# Reading a minibinder's interface with a response regulator domain

The target was a response regulatory domain-containing protein from Actinomycetota, and the sequence used may represent just one domain of it. Its binding site was a mostly helical surface, with methionines and other hydrophobic residues in the middle and charged residues around the rim.

Target sequence: MHILVGTDAQWVLDEVLAALSSPENSFTVCSNGRDVPEAINTRTPDVAILDLQFGTMGGMAVTMNLRLDHSDHRIPHIPVLMLLDRDADVHLAKRSGADGWLVKPLDALRIQRAIRALVAGDSWHEGTTAGAASSSR

The binder was a 94-residue minibinder that faced this site with its third and fourth helices.

Starting sequence: SELLRYIDSIENLGPKEYLERVEKLLVYLDAYLKEKGVADAREIMAIFKIFFGDIEAKYNKVVASGGKDEEAKKDLKWKFNFFLKKARHTVRNA

This is the structural model for those sequences.
Amino acid sequence: MHILVGTDAQWVLDEVLAALSSPENSFTVCSNGRDVPEAINTRTPDVAILDLQFGTMGGMAVTMNLRLDHSDHRIPHIPVLMLLDRDADVHLAKRSGADGWLVKPLDALRIQRAIRALVAGDSWHEGTTAGAASSSR
Amino acid sequence: SELLRYIDSIENLGPKEYLERVEKLLVYLDAYLKEKGVADAREIMAIFKIFFGDIEAKYNKVVASGGKDEEAKKDLKWKFNFFLKKARHTVRNA
Repeated sequence: MHILVGTDAQWVLDEVLAALSSPENSFTVCSNGRDVPEAINTRTPDVAILDLQFGTMGGMAVTMNLRLDHSDHRIPHIPVLMLLDRDADVHLAKRSGADGWLVKPLDALRIQRAIRALVAGDSWHEGTTAGAASSSR
Repeated sequence: SELLRYIDSIENLGPKEYLERVEKLLVYLDAYLKEKGVADAREIMAIFKIFFGDIEAKYNKVVASGGKDEEAKKDLKWKFNFFLKKARHTVRNA
């Protein structure tokens, strides 16, 4: 599958690639959210992994823009996994229209499980005050 | 609606007029959502206020550079287009 990764942190990119690199997967990497719309127009991803904060246009605004473009029939619905720095940011992921989120630090198993859920059309919710990761909508 | 026409009128303005018109748009959006009885109007407006703050900060960066910070100018254009797009969808869906 084709995966879009939005991050300007090398360690985040390294964690994502370590979890998801395979002969069956290809990647587009954007270091600024401003570049994501053009990257999607060039090659529609099956899933996007967006850091909440990267470059000058972070994952919240980018995700909202993707949902607006989908509503206007310009792009298909693209599942979004948002990467959050802290539990307190969960409300931003929810308001953006992200399909799932992970709270840093990251690990390969959680990334793989979240991506599997999102590609299947499910959600992946993690990092609440009572929080456990779940596959739900 | 008249609010949609107002939003459309902003698109081709220069950055200073854009900022002034977007600030007025916040007031008009709040009044419109209240008139329509939109249940989560307060949360919707809180998000628009965050994005207005981002626009204002980026505008100030462009001004401070005398219009020479090309990355800030690209960011400002993107943020404006996003703000107006989101405003149109909010009005249409109310």

All structures and outcomes here were predicted by computation, and none was checked by experiment. Each candidate was compared with the parent sequence, meaning the best design up to that point.

## Helix 4 near the target's L68

The first candidate carried K85L. The binder's K85 had hydrogen-bonded to the target's N65, rested against L68 and formed a salt bridge with D69, though it also lay near the target's positive R74. The edit was computed to be strongly unfavorable. No reliable binding pose remained, probably because leucine could supply neither polar interaction.

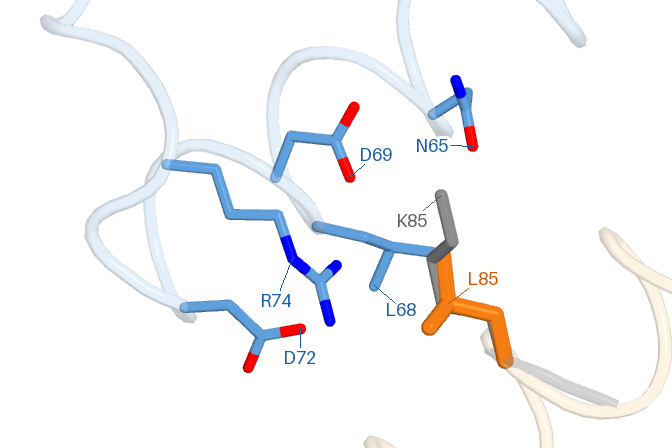
K85L overlaid on the parent pose near target N65, L68 and D69, with the old side chain gray, the new one orange and target residues blue. Only one of the repeated predictions is pictured each time, with dashes for its possible hydrogen bonds; the discussion ignores those that don't recur across predictions.

One turn along the helix, H89K replaced a histidine that touched the target's L68 and hydrogen-bonded to D72. This candidate ranked far worse and could not be placed with confidence. Lysine can pair with aspartate in principle, so the compact ring may have mattered more than charge.

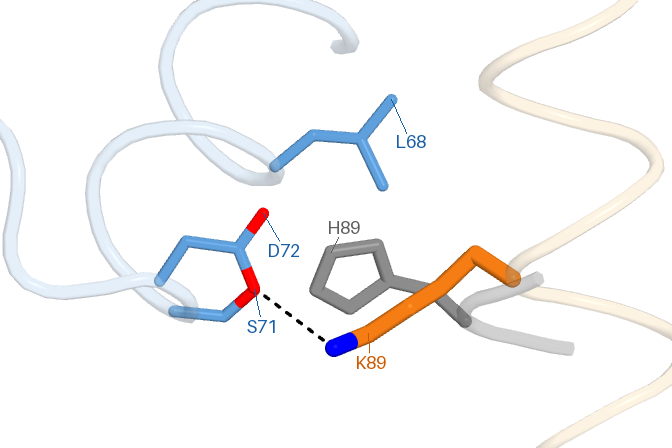
H89K beside target L68, S71 and D72.

## Helix 3, the methionine patch and the neighboring loop

I50M changed a helix 3 isoleucine that had no consistent contact with the target. The candidate ranked better, and I50M entered the parent sequence. The new methionine lay against the target's M60, suggesting that a longer, flexible side chain reached a surface that isoleucine could not.

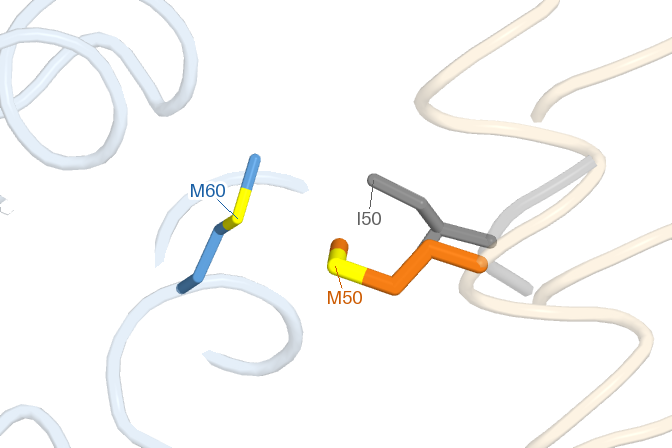
I50M beside target M60.

The next candidate combined I44Y and D75T. The binder's I44 only grazed the target's R95, whereas D75 formed a salt bridge with R34 and a hydrogen bond with T56. Together the edits were expected to hurt badly, and the pose became uncertain. Losing the aspartate's interactions was a plausible cause, but neither edit was tested alone.

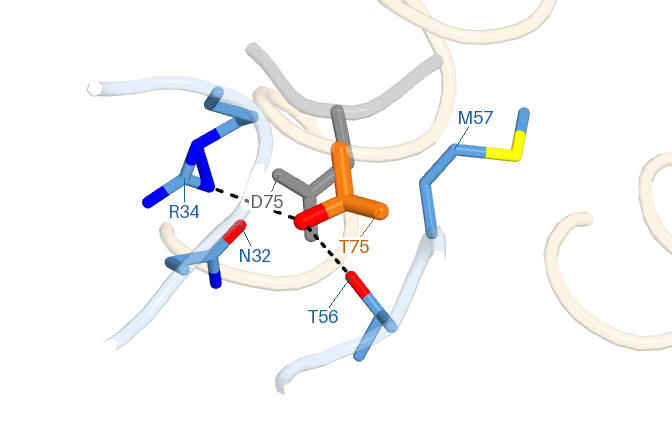
D75T among target N32, R34, T56 and M57.

K58I replaced a lysine that brushed T56 in the target's loop. The ranking was essentially unchanged, so the edit was not kept. The isoleucine found no lasting contact, and apparently little had been lost or gained.

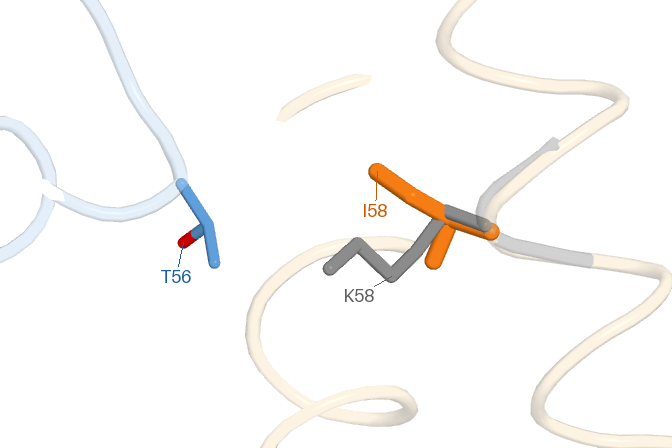
K58I near target T56.

F51W enlarged a central binder ring that sat on the target's A61 and M64. It ranked far worse, with no dependable pose. Tryptophan is also aromatic, so the likely problem was its extra bulk in a closely fitted space.

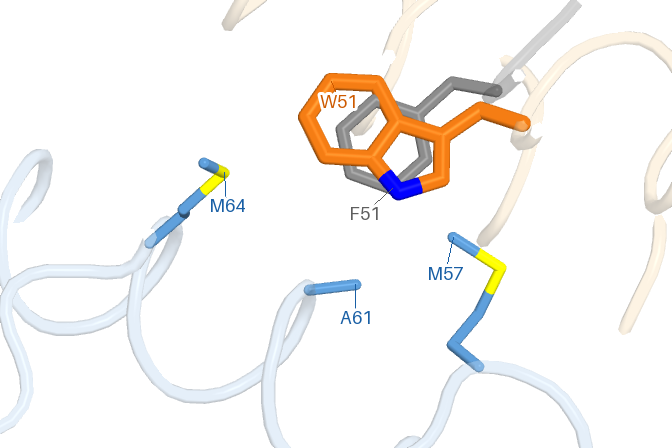
F51W facing target M57, A61 and M64.

## The charged rim

K74R altered a binder lysine that lay along the target's R34. Computation rated it highly unfavorable. The new arginine put its positive charge near R34 without the earlier packing, and the binder's F82 lost contact with the target's L68. Preserving charge was evidently not enough to preserve the fit.

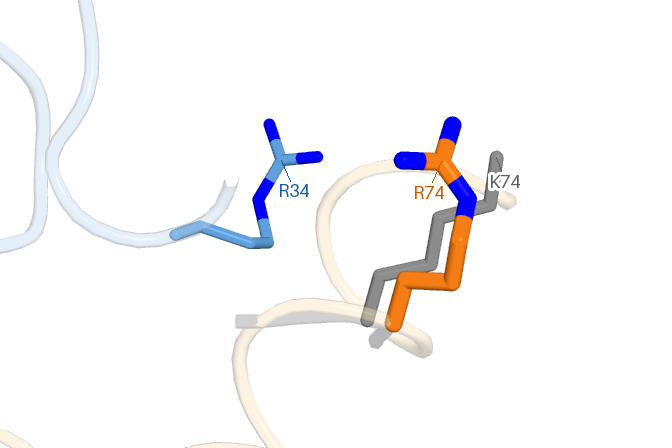
Binder edit K74R next to target R34.

D40L and K74N came together, replacing a loop aspartate that paired with the target's R95 and the same lysine beside R34. The pair ranked far worse and gave no trustworthy model of the complex. Contacts at both ends of the site were at stake, so either edit could have been responsible.

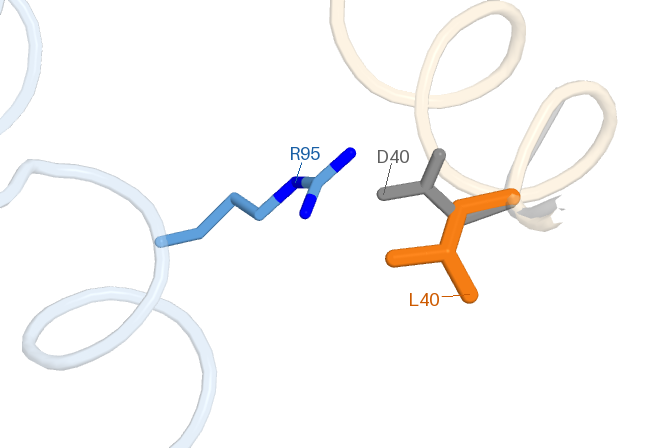
D40L overlaid on the parent pose beside target R95.

H89V returned to the histidine that met the target's L68 and D72. It was expected to hurt greatly, and again no clear pose emerged. As with lysine, the replacement may have lacked histidine's combination of a flat packing surface and a well-placed hydrogen-bonding group.

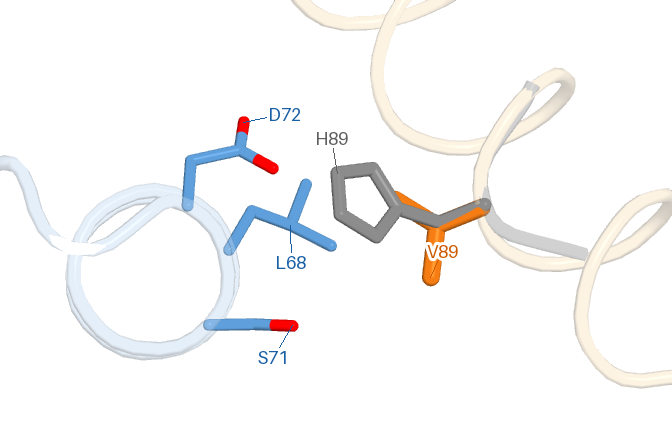
H89V overlaid on the parent pose near target L68, S71 and D72.

I47W swapped out an isoleucine nestled among the target's M60, M64 and R95. The candidate ranked worse. Tryptophan kept only M64, while the binder's D40 lost its salt bridge to R95 and M50 lost touch with M60. The large ring probably displaced its neighbors, and a new salt bridge from the binder's R92 to the target's D72 did not compensate.

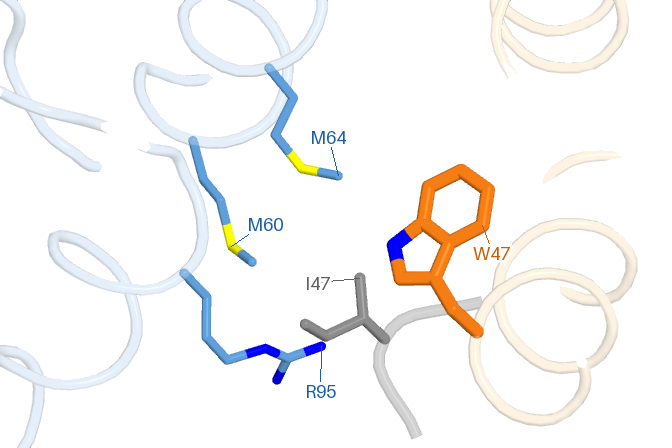
I47W among target M60, M64 and R95.

K74E reversed the charge of the lysine resting on the target's R34. The edit was computed to be unfavorable. Glutamate made no stable contact, despite the opposite charge nearby. Taken with K74R, this suggested that the way lysine fitted against R34 counted for more than simple charge matching.

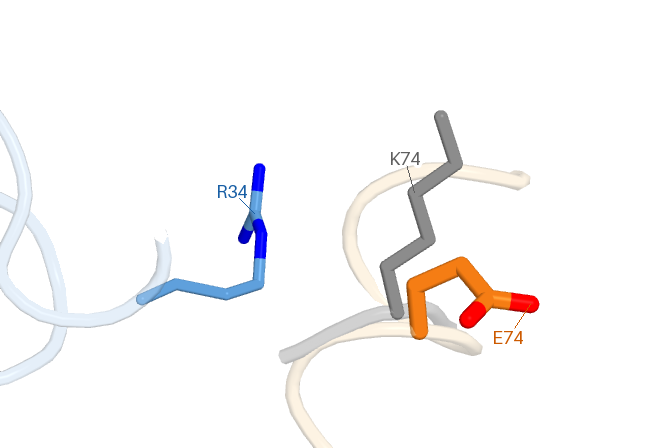
K74E next to target R34.

## The hydrophobic center and its flanks

F51D and F82H changed two binder phenylalanines that covered the target's A61 and M64, with F82 also reaching N65 and L68. This candidate ranked far worse, and its placement was unreliable. Burying polar groups against a hydrophobic surface is costly, which likely explained the result, although the two effects could not be separated.

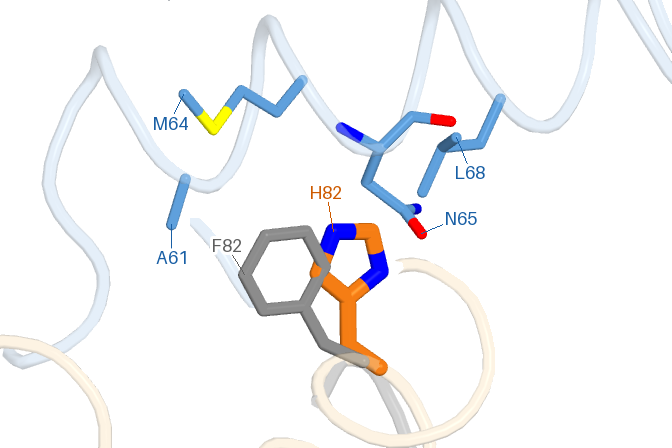
F82H overlaid on the parent pose facing target A61, M64, N65 and L68.

K86L replaced a lysine that leaned on the target's M64. It was computed to be favorable and joined I50M in the parent sequence. Leucine contacted both M64 and L68, though the binder's I47 lost its M64 contact. A nonpolar side chain presumably covered this patch without the cost of drawing a charge away from water.

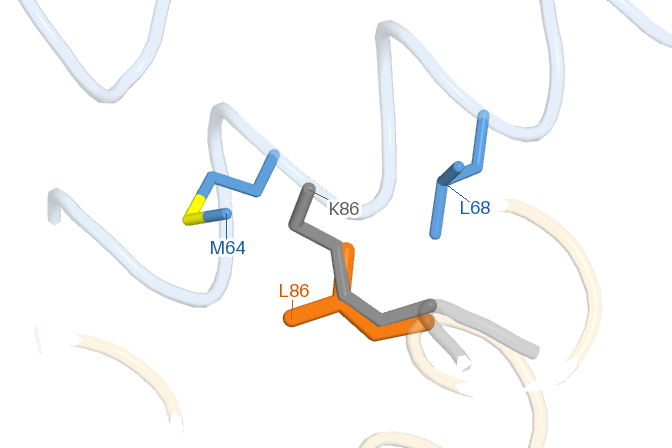
K86L against target M64 and L68.

E43I was then paired with L86F. In the parent, E43 made only glancing contact with the target's R95, while L86 spanned M64 and L68. The combination was expected to hurt. I43 settled against R95, but F86 touched only M64. A poorer fit at position 86 or the loss of negative charge near R95 could have been the reason.

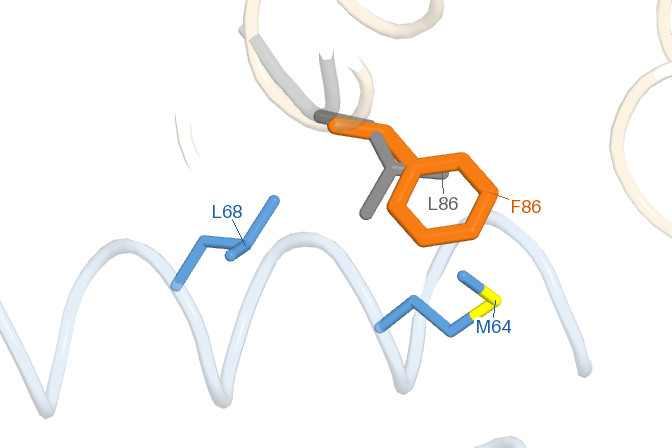
L86F against target M64 and L68.

Another candidate joined E43K with K74L, editing the glutamate at the fringe of the target's R95 and the lysine alongside R34. It ranked worse. K43 still only skimmed R95, and L74 retained contact with R34 without the like charge. The contacts did not explain the decline, though repulsion between K43 and R95 was possible.

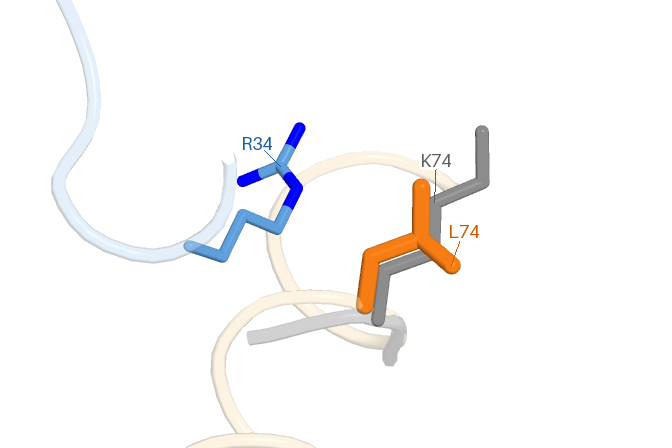
K74L next to target R34.

I47R and W78S replaced an isoleucine touching the target's M60 and R95 and a tryptophan spread across R34, M57 and N65. The result was strongly unfavorable in the computation, with no convincing pose. Serine removed a broad packing surface and arginine brought positive charge toward R95, so both may have contributed.

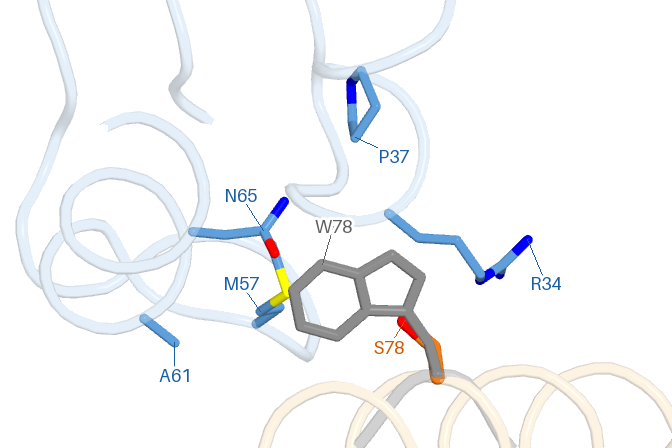
W78S overlaid on the parent pose among target R34, P37, M57, A61 and N65.

## The edges at the target's T56 and R95

K58I appeared again, this time with K79G. Both lysines now lay against the target's T56, and K79 also hydrogen-bonded to it. The candidate ranked better, and both edits passed into the parent sequence. I58 touched T56 and G79 scarcely reached M57, while the binder's I55 and F82 gained contacts with M57. Removing a long side chain may have let the helices close around that methionine. K58I alone had been neutral, but in an earlier parent, so the gain could be assigned only to the pair.

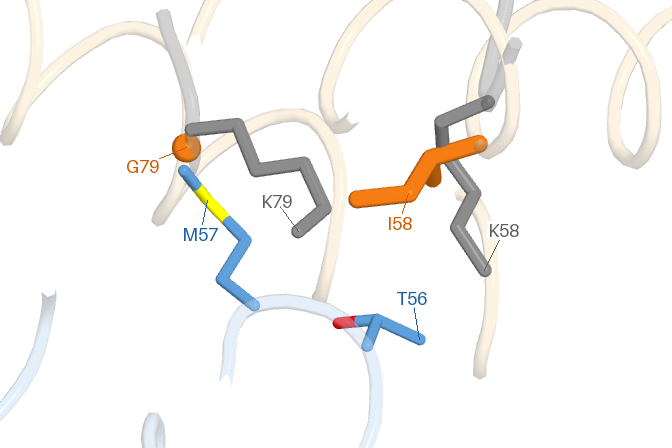
K79G and K58I around target T56 and M57.

E43D shortened a glutamate that, in this parent, lay against the target's R95 and formed a salt bridge with it. The candidate ranked about level, and E43 was retained. Aspartate hardly reached R95, which suggested that this salt bridge added little.

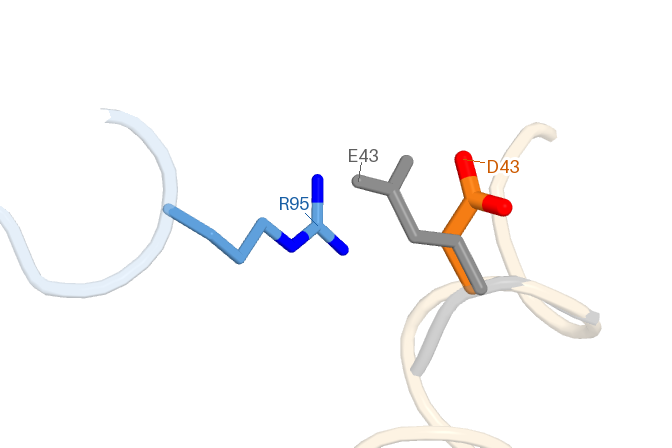
E43D beside target R95.

## The interface as a whole

The best design carried I50M, K58I, K79G and K86L. It ranked far better than the starting sequence, and its interface was predicted with confidence.

Final sequence: SELLRYIDSIENLGPKEYLERVEKLLVYLDAYLKEKGVADAREIMAIFKMFFGDIEAIYNKVVASGGKDEEAKKDLKWGFNFFLKLARHTVRNA

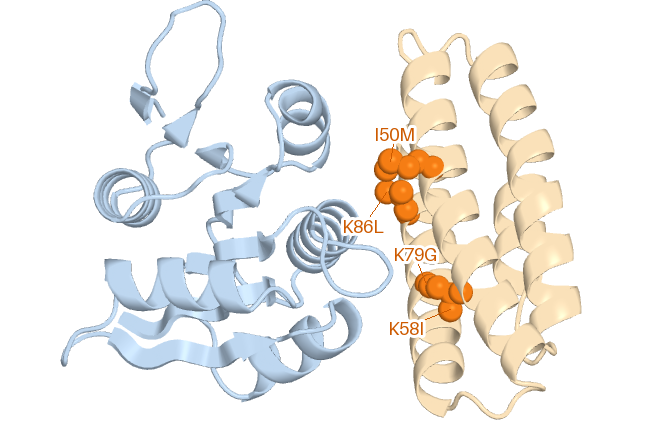
The final complex, with the target pale blue, the binder pale orange and side chains that differ from the start shown as orange spheres.

Against this target, the predictions favored a closely fitted hydrophobic center. The binder's I47, F51, W78 and F82 covered the target's M57, M60, A61 and M64. A flexible methionine at binder position 50 and a leucine at 86 extended that coverage over M60 and L68, and isoleucine at 58 together with glycine at 79 accompanied fuller packing around M57.

At the rim, the favored designs kept the binder's K85 against the target's N65 and D69, H89 on L68, and K74 along R34. They also set acidic residues opposite the target's arginines, with E71 and D75 at R34 and with D40 and E43 at R95. Of these acids, only E43 was edited alone, and it tolerated aspartate.

The predictions argued against tryptophan at binder positions 47 and 51, and against the replacements tried for K74, K85 and H89. Polar residues in the center also looked best avoided, although that evidence came only from paired edits.